A minibinder for an Aeromonas Rieske domain-containing protein

A tryptophan on one strand of the target, a Rieske domain-containing protein from Aeromonas, offers a binder a broad aromatic face. The site also includes neighbouring strands and a loop rich in valine and alanine.

Target sequence: MSDIKEETLQSEPGAWHRVCELAALPEQAGRSAWLEGRVLALFRLGEHVYALDGVDPLAGVAVLGRGLVGDAGGEPVVASPLYKQRYALMDGRCLDDPALSVACWPVRLDGGEVWVQLG

Starting binder, 72 residues: SEREEVEEDMKNELEKGMREQRKRTGGEGVIDLEEVVKVVTKIMRRKNPKFFKNYSDEQIELLANEVLADSQ

Predicted complex (target, then binder):
């Protein structure tokens, strides 16, 4: 019964926002999304969707949604299109440089729709 | 400063471009960011020809992606 439709003047950390239909996300690929003034990177792998900040922190540019999805030892990753640094989709850590990381956002699939919790 | 004003205008044009894409898709949050950046690049050059006199299109596109990153 609960709705996630409205933010209140009382601060709520991490409201859930509907982003898109799951069908809008191609299998084994990334897409850019714009949600609440932020550019995000969404990656669909089977019935899992991962949401990362859209910014590649090494380059300081919003290109991560164009990254190449891959696998490192059984862990899903995305490689930056510019420098090929690999970021883990589950937690955003960079496998190639421990000083780098990308913010991850919780994702919920509900009724064929993708929701992301920003906050 | 002139640079800060150009970058703020660029941010506004980028947000407008993303809103326009969302309208075309019926409100979906997924966007073709490369298309938005290319369109904004042409707009910014037209609005600020002296400021961008020595920029290539690719340099303006890079600046647009940096402006987006800085606003996050």
């Amino acid at each position: 019964m609960s709705d996630i439709k409205e933010e209140t003047l009382q601060s709520e950390p991490g409201a859930w926002h509907r982003v898109c239909e799951l069908a809008a996300l191609p299998e084994q690929a990334g897409r850019s999304a714009w949600l609440e003034g932020r550019v995000l990177a969404l990656f669909r792998l089977g019935e899992h969707v991962y949401a990362l900040d859209g910014v590649d922190p090494l380059a300081g540019v919003a290109v991560l949604g164009r990254g190449l999805v891959g696998d490192a030892g059984g862990e899903p990753v995305v490689a930056s299109p510019l420098y090929k640094q690999r970021y883990a989709l589950m937690d955003g850590r960079c496998l190639d440089d421990p000083a780098l990381s990308v913010a991850c956002w919780p994702v919920r699939l509900d009724g064929g729709e993708v929701w992301v919790q920003l906050g | 400063s002139e640079r800060e004003e150009v970058e703020e205008d660029m941010k506004n044009e980028l947000e407008k471009g993303m809103r326009e894409q969302r309208k075309r898709t019926g409100g979906e949050g997924v966007i073709d960011l490369e298309e938005v950046v290319k369109v904004v690049t042409k707009i910014m050059r037209r609005k600020n020809p002296k400021f961008f006199k020595n920029y290539s299109d690719e340099q303006i596109e890079l600046l647009a992606n940096e402006v987006l990153a800085d606003s996050q």

The tryptophan is target W34. At the start, the binder's first helix lies against it, and the following loop runs along the target's strands into the second helix. The third helix reaches V61 and A62 in the target's loop. Every structure and outcome here is computed, and nothing has been measured in a laboratory. Each mutant is built from the current lead, the best design so far, and compared with it.

Mutant 1. Would E66V make a stronger or a weaker candidate for binding the target? Prediction: far weaker, it seems. Binder E66, in the third helix, only grazes target G60 and V61, yet with valine there the binder cannot be placed reliably. So light a contact hardly explains the loss. Valine branches close to the backbone and suits helices poorly, so it may unsettle this one. The starting design remains the lead.

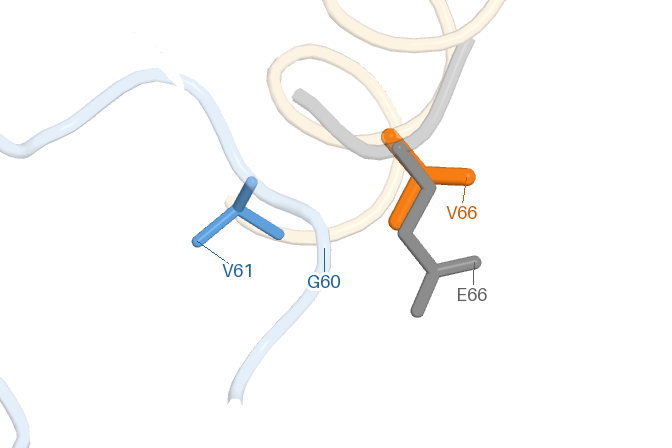
E66V beside target G60 and V61, with the old side chain gray, the new one orange and the target's residues blue. Each close-up shows one of several predicted models, with close polar atoms joined by dashes; only those that persist from model to model count as bonds in the text.

Mutant 2. Would L33T strengthen the binder's grip on the target? Prediction: no, the modelled grip weakens greatly. Binder L33, in the second helix, rests against target S32 and A62, whereas the mutant has no dependable bound arrangement. Threonine is shorter, more polar and less comfortable in a helix, so it probably cannot reproduce leucine's packing. The change is dropped.

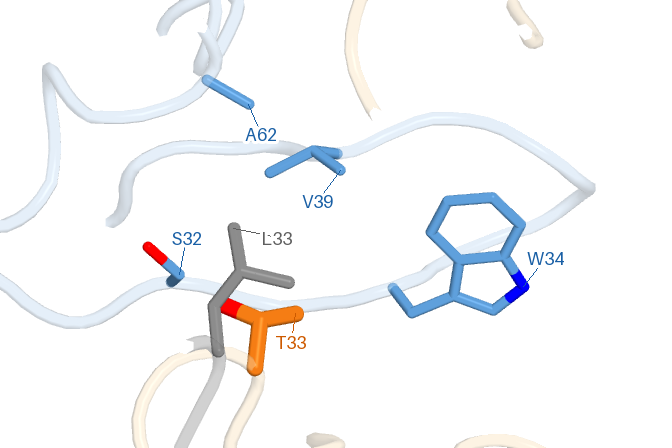
L33T with target S32, W34, V39 and A62.

Mutant 3. Does M18R gain or lose affinity compared with the current lead? Prediction: it loses a great deal of computed affinity. Binder M18, in the first helix, lays a flexible, nonpolar side chain against target W34. With arginine, the binder's position becomes uncertain, perhaps because a charged group is costly to shield from water at this spot. Methionine stays.

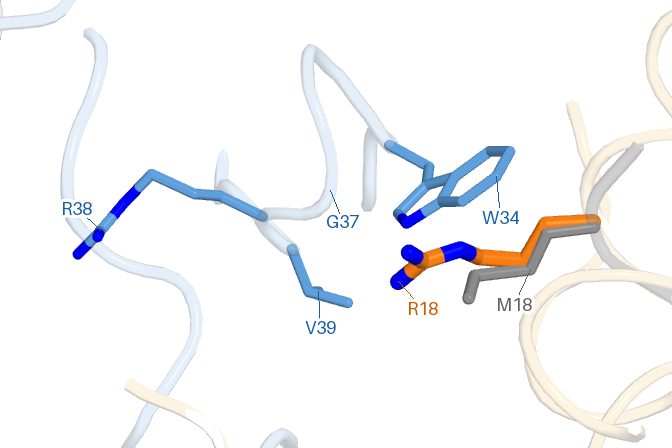
M18R, laid onto the earlier design's pose, with target W34, G37, R38 and V39.

Mutant 4. How does E15M fare against the target compared with the current lead? Prediction: it fares better. Binder position 15, about a helical turn from M18, touches target W34 both before and after the change. The gain therefore probably reflects the kind of contact, since methionine can cover an aromatic ring without bringing a negative charge up to it. This mutant becomes the current lead.

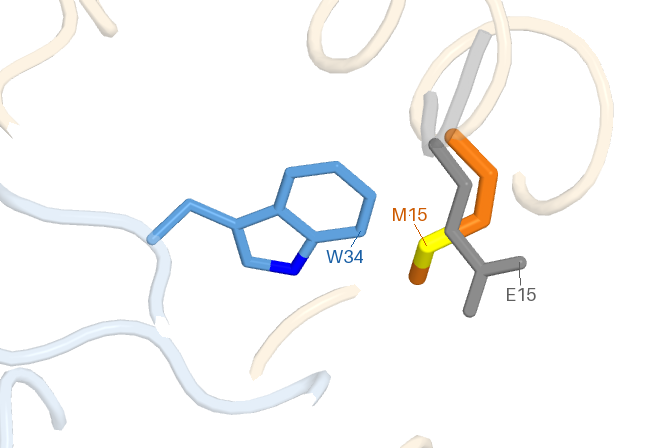
E15M beside target W34.

Mutant 5. Would E66K make a stronger or a weaker candidate? Prediction: stronger, it seems. Where the binder's glutamate only brushes target G60 and V61, lysine settles against V61. Its long hydrocarbon stem may suit that nonpolar neighbour, and unlike the valine tried earlier it is at home in a helix. E66K joins E15M in the current lead.

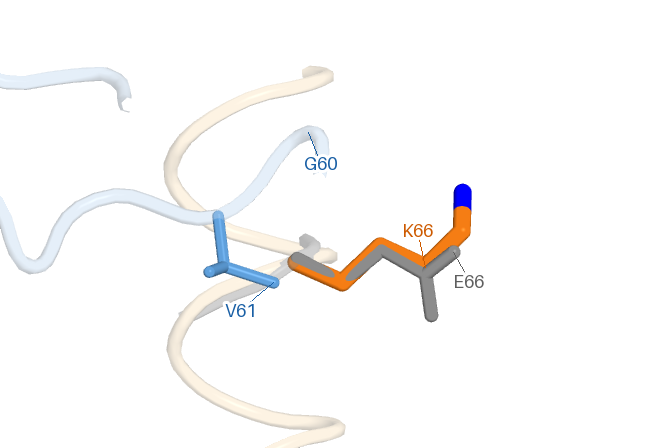
E66K beside target G60 and V61.

Mutant 6. Would G29A tighten the binder's hold? Prediction: yes, it strengthens the modelled binding. Binder G29, in the loop, makes backbone hydrogen bonds with target V19 and W34, while alanine instead nestles against target V19 and L35. Farther away, binder L62 gains contact with target L82, and binder N65 with target A62. The added methyl group may both fill a small nonpolar space and restrict the loop, seating the binder a little differently. G29A is carried forward with E15M and E66K.

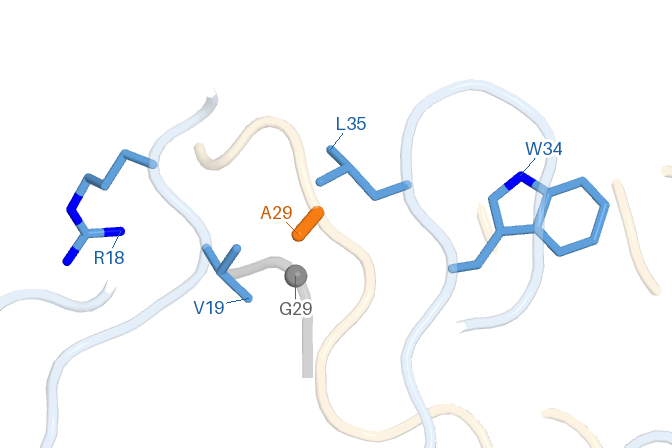
G29A with target R18, V19, W34 and L35.

Mutant 7. Does M18Y gain or lose affinity for the target? Prediction: its expected affinity falls. Tyrosine at binder position 18 still lies against target W34, as methionine does. Target R31 even gains a backbone hydrogen bond from binder I31 and a salt bridge with binder D32, so the contacts do not explain the loss. A rigid ring may simply fit the tryptophan less well than a pliable chain. The lead keeps M18.

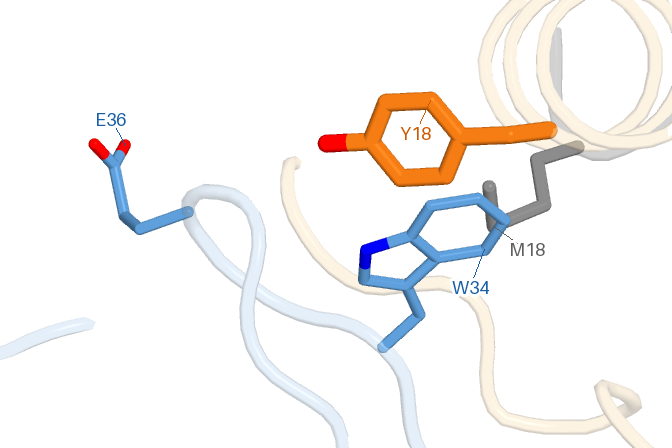
M18Y beside target W34 and E36.

Mutant 8. How does E28R compare with the current lead? Prediction: it fares about equally. In the lead, binder loop residue E28 hydrogen-bonds to target H17 and rests on H17 and L35, but lies near the like charge of target E36. Arginine trades those contacts for a salt bridge with E36, and binder I31 picks up target V19. The gains and losses may cancel, and the lead is unchanged.

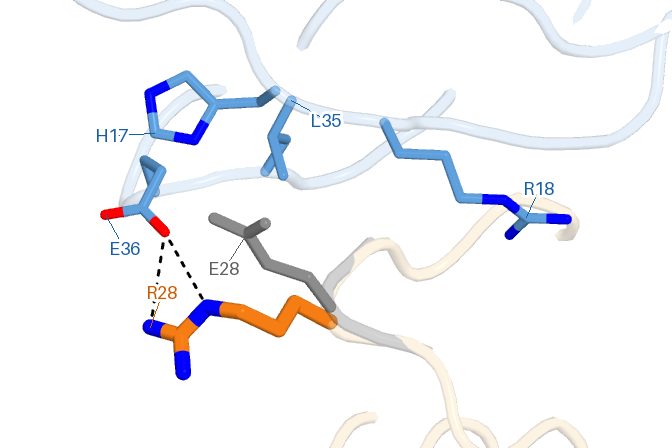
E28R with target H17, R18, L35 and E36.

Mutant 9. Would E28H be a stronger or a weaker candidate for binding? Prediction: neither; it seems equivalent. Histidine at binder position 28 gives up the hydrogen bond to target H17 and only skims target L35, while removing the negative charge near target E36. This suggests that glutamate's contacts are worth little on balance. The change is not kept.

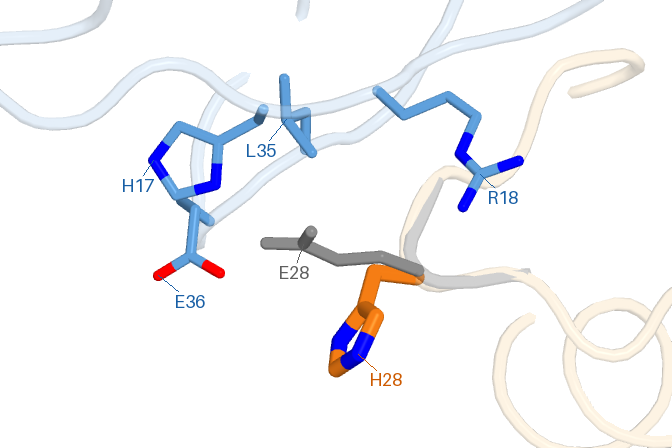
E28H with target H17, R18, L35 and E36.

Mutant 10. Would K66M strengthen the grip? Prediction: no, computed binding stays roughly where it is. In the current lead, which now carries A29, binder K66 only just reaches target G60 and V61, and methionine does the same. A positive charge thus appears unnecessary. Lysine and methionine are both long, unbranched and not acidic, which may be what sets them apart from valine and glutamate. K66 stays.

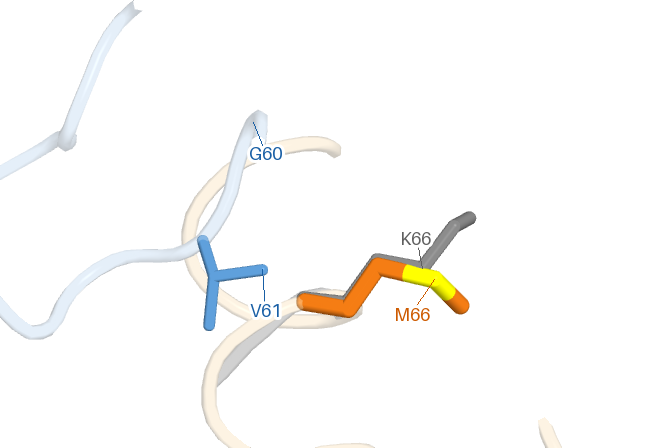
K66M beside target G60 and V61.

Mutant 11. Does E28I gain or lose affinity compared with the current lead? Prediction: neither; modelled affinity is conserved. Isoleucine keeps the binder loop against target H17 and L35, with neither the hydrogen bond to H17 nor the repulsion from target E36. A nonpolar side chain apparently serves about as well here as a charged one. The lead retains E28.

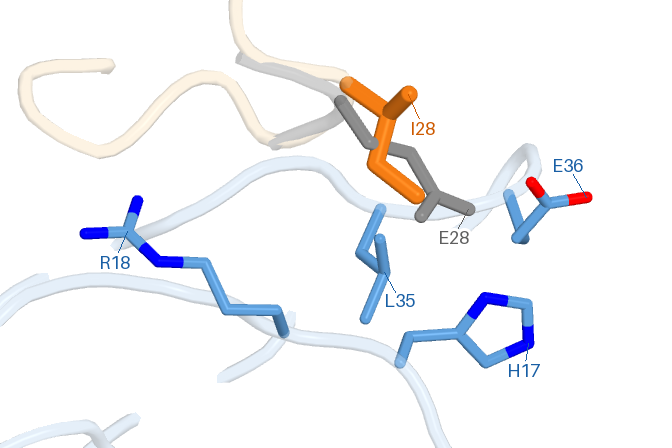
E28I with target H17, R18, L35 and E36.

Mutant 12. How does R22K fare against the target? Prediction: about as well as the current lead. Binder R22, in the first helix, now makes only a glancing contact with target W34, and lysine makes no lasting contact with the target. The swap preserves the positive charge, and the lost touch is probably too slight to matter. R22 remains.

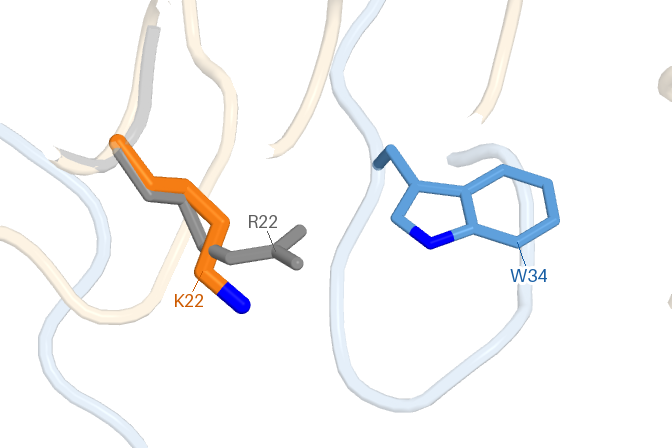
R22K near target W34.

Mutant 13. Would E28K make a stronger or a weaker candidate? Prediction: neither, it seems. Like arginine, lysine at binder position 28 forms a salt bridge with target E36 in place of the contacts with target H17 and L35. Turning repulsion into attraction sounds useful, but a salt bridge open to water often yields little, which may be the case here. The lead is unchanged.

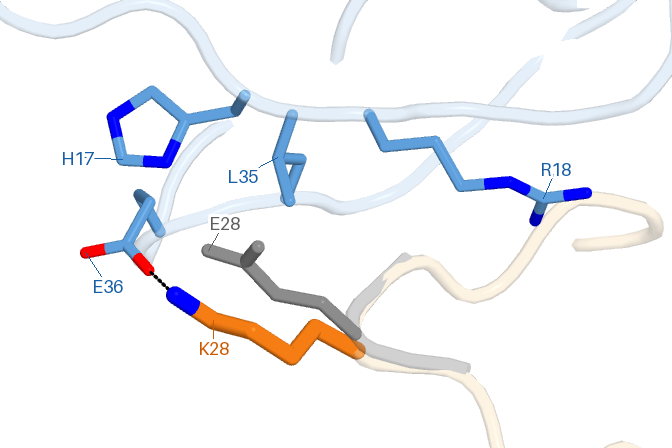
E28K with target H17, R18, L35 and E36.

Mutant 14. Would N65G improve the binder's hold on the target? Prediction: no, expected binding stays about level. Binder N65, in the third helix, lies against target A62 and V63 and shares a backbone hydrogen bond with A62. Glycine loses the packing but keeps that bond, which needs no side chain and may be the more important part. Elsewhere, binder E34 gains a hydrogen bond to target S32, while binder A69 parts from target V61. N65 stays.

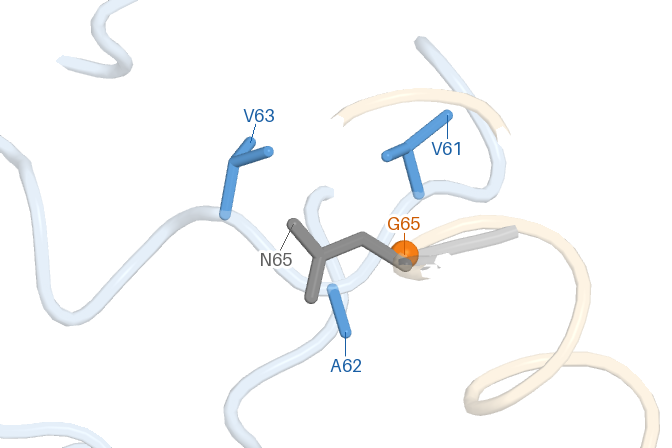
N65G with target V61, A62 and V63.

Mutant 15. Does L68E gain or lose affinity? Prediction: it loses computed affinity. In the lead, binder L68 reaches from the third helix to target W34, whereas glutamate lies against target V39 and A62. Binder M15, L33 and L62 also lose their respective contacts with target W34, S32 and L82, and binder E28 comes near the like charge of target E21. A charge among these nonpolar residues seems to disturb packing well beyond its own position. Leucine is retained.

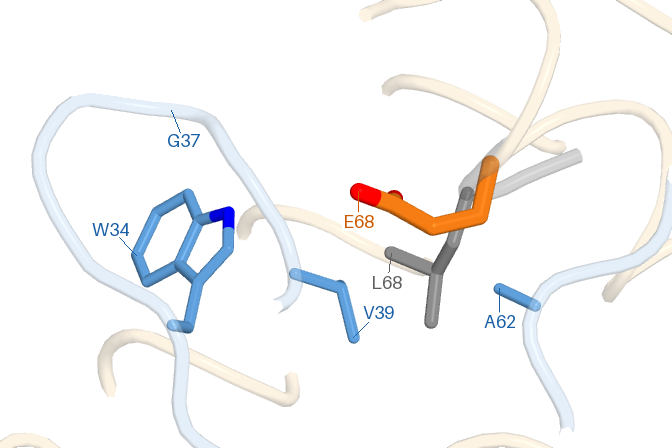
L68E with target W34, G37, V39 and A62.

Mutant 16. How does L33K fare compared with the current lead? Prediction: it fares far worse. Binder L33 now sits against target S32, A33, W34 and V39, but lysine keeps only W34, and the binder shifts. Binder T25 and G26 find new contacts around target R18, E21 and A24. Meanwhile binder M15 leaves target W34, binder L62 leaves target L82, and binder N65 loses its backbone bond to target A62. Together with L33T, this suggests that the position needs both bulk and a nonpolar tip. The change is dropped.

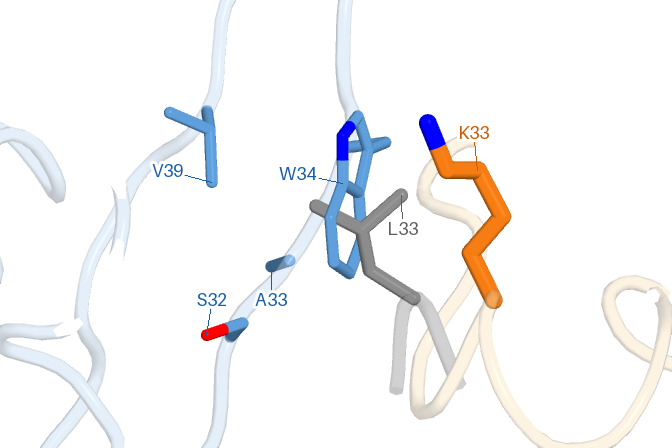
L33K with target S32, A33, W34 and V39.

Mutant 17. Would N65T be a stronger or a weaker candidate? Prediction: neither; it seems equivalent. Threonine preserves the binder's backbone bond to target A62 and its packing against target A62 and V63. Binder K66 settles onto target V61, while binder L62 loses target L82. As with glycine, the result fits a position that works mainly through its backbone. The lead keeps N65.

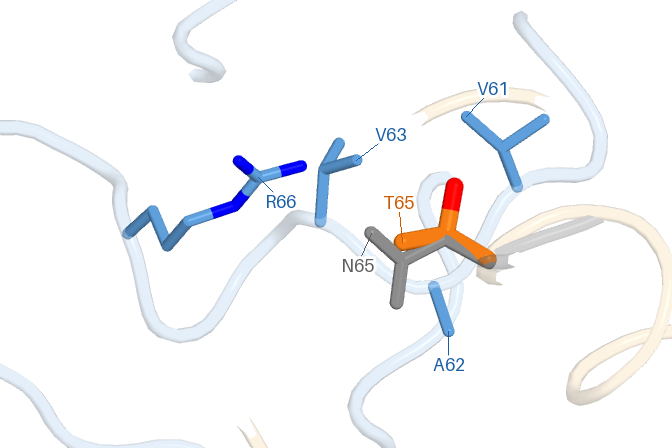
N65T with target V61, A62, V63 and R66.

The best design overall is mutant 6, carrying E15M+G29A+E66K. It is predicted to bind far better than the start, and its interface is modelled with confidence.

Final sequence: SEREEVEEDMKNELMKGMREQRKRTGGEAVIDLEEVVKVVTKIMRRKNPKFFKNYSDEQIELLANKVLADSQ

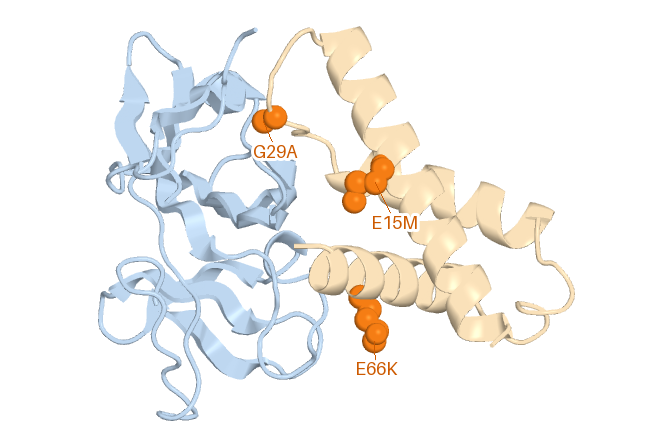
The whole final complex, with the target pale blue, the binder pale orange and the side chains changed by E15M+G29A+E66K as orange spheres.

The predictions favor a binder that surrounds target W34 with nonpolar side chains: methionine at binder positions 15 and 18, and leucine at 33 and 68. In the binder's loop they favor alanine over glycine at 29, against target V19 and L35, with neighbouring binder V30 hydrogen-bonded to the backbone of target W34. Along the third helix, binder L62 and A69 cover target V61, though neither is varied here, and the backbone of binder position 65 bonds to target A62. Binder position 66 does best with a long, unbranched, non-acidic side chain such as lysine or methionine.

The predictions leave room for variety at binder positions 22, 28 and 65, where none of the changes tried makes a clear difference, even with a new salt bridge. They argue against threonine or lysine at 33, arginine or tyrosine at 18, glutamate at 15 or 68, and valine at 66. Above all, they favor keeping charge out of the close packing around the target's tryptophan.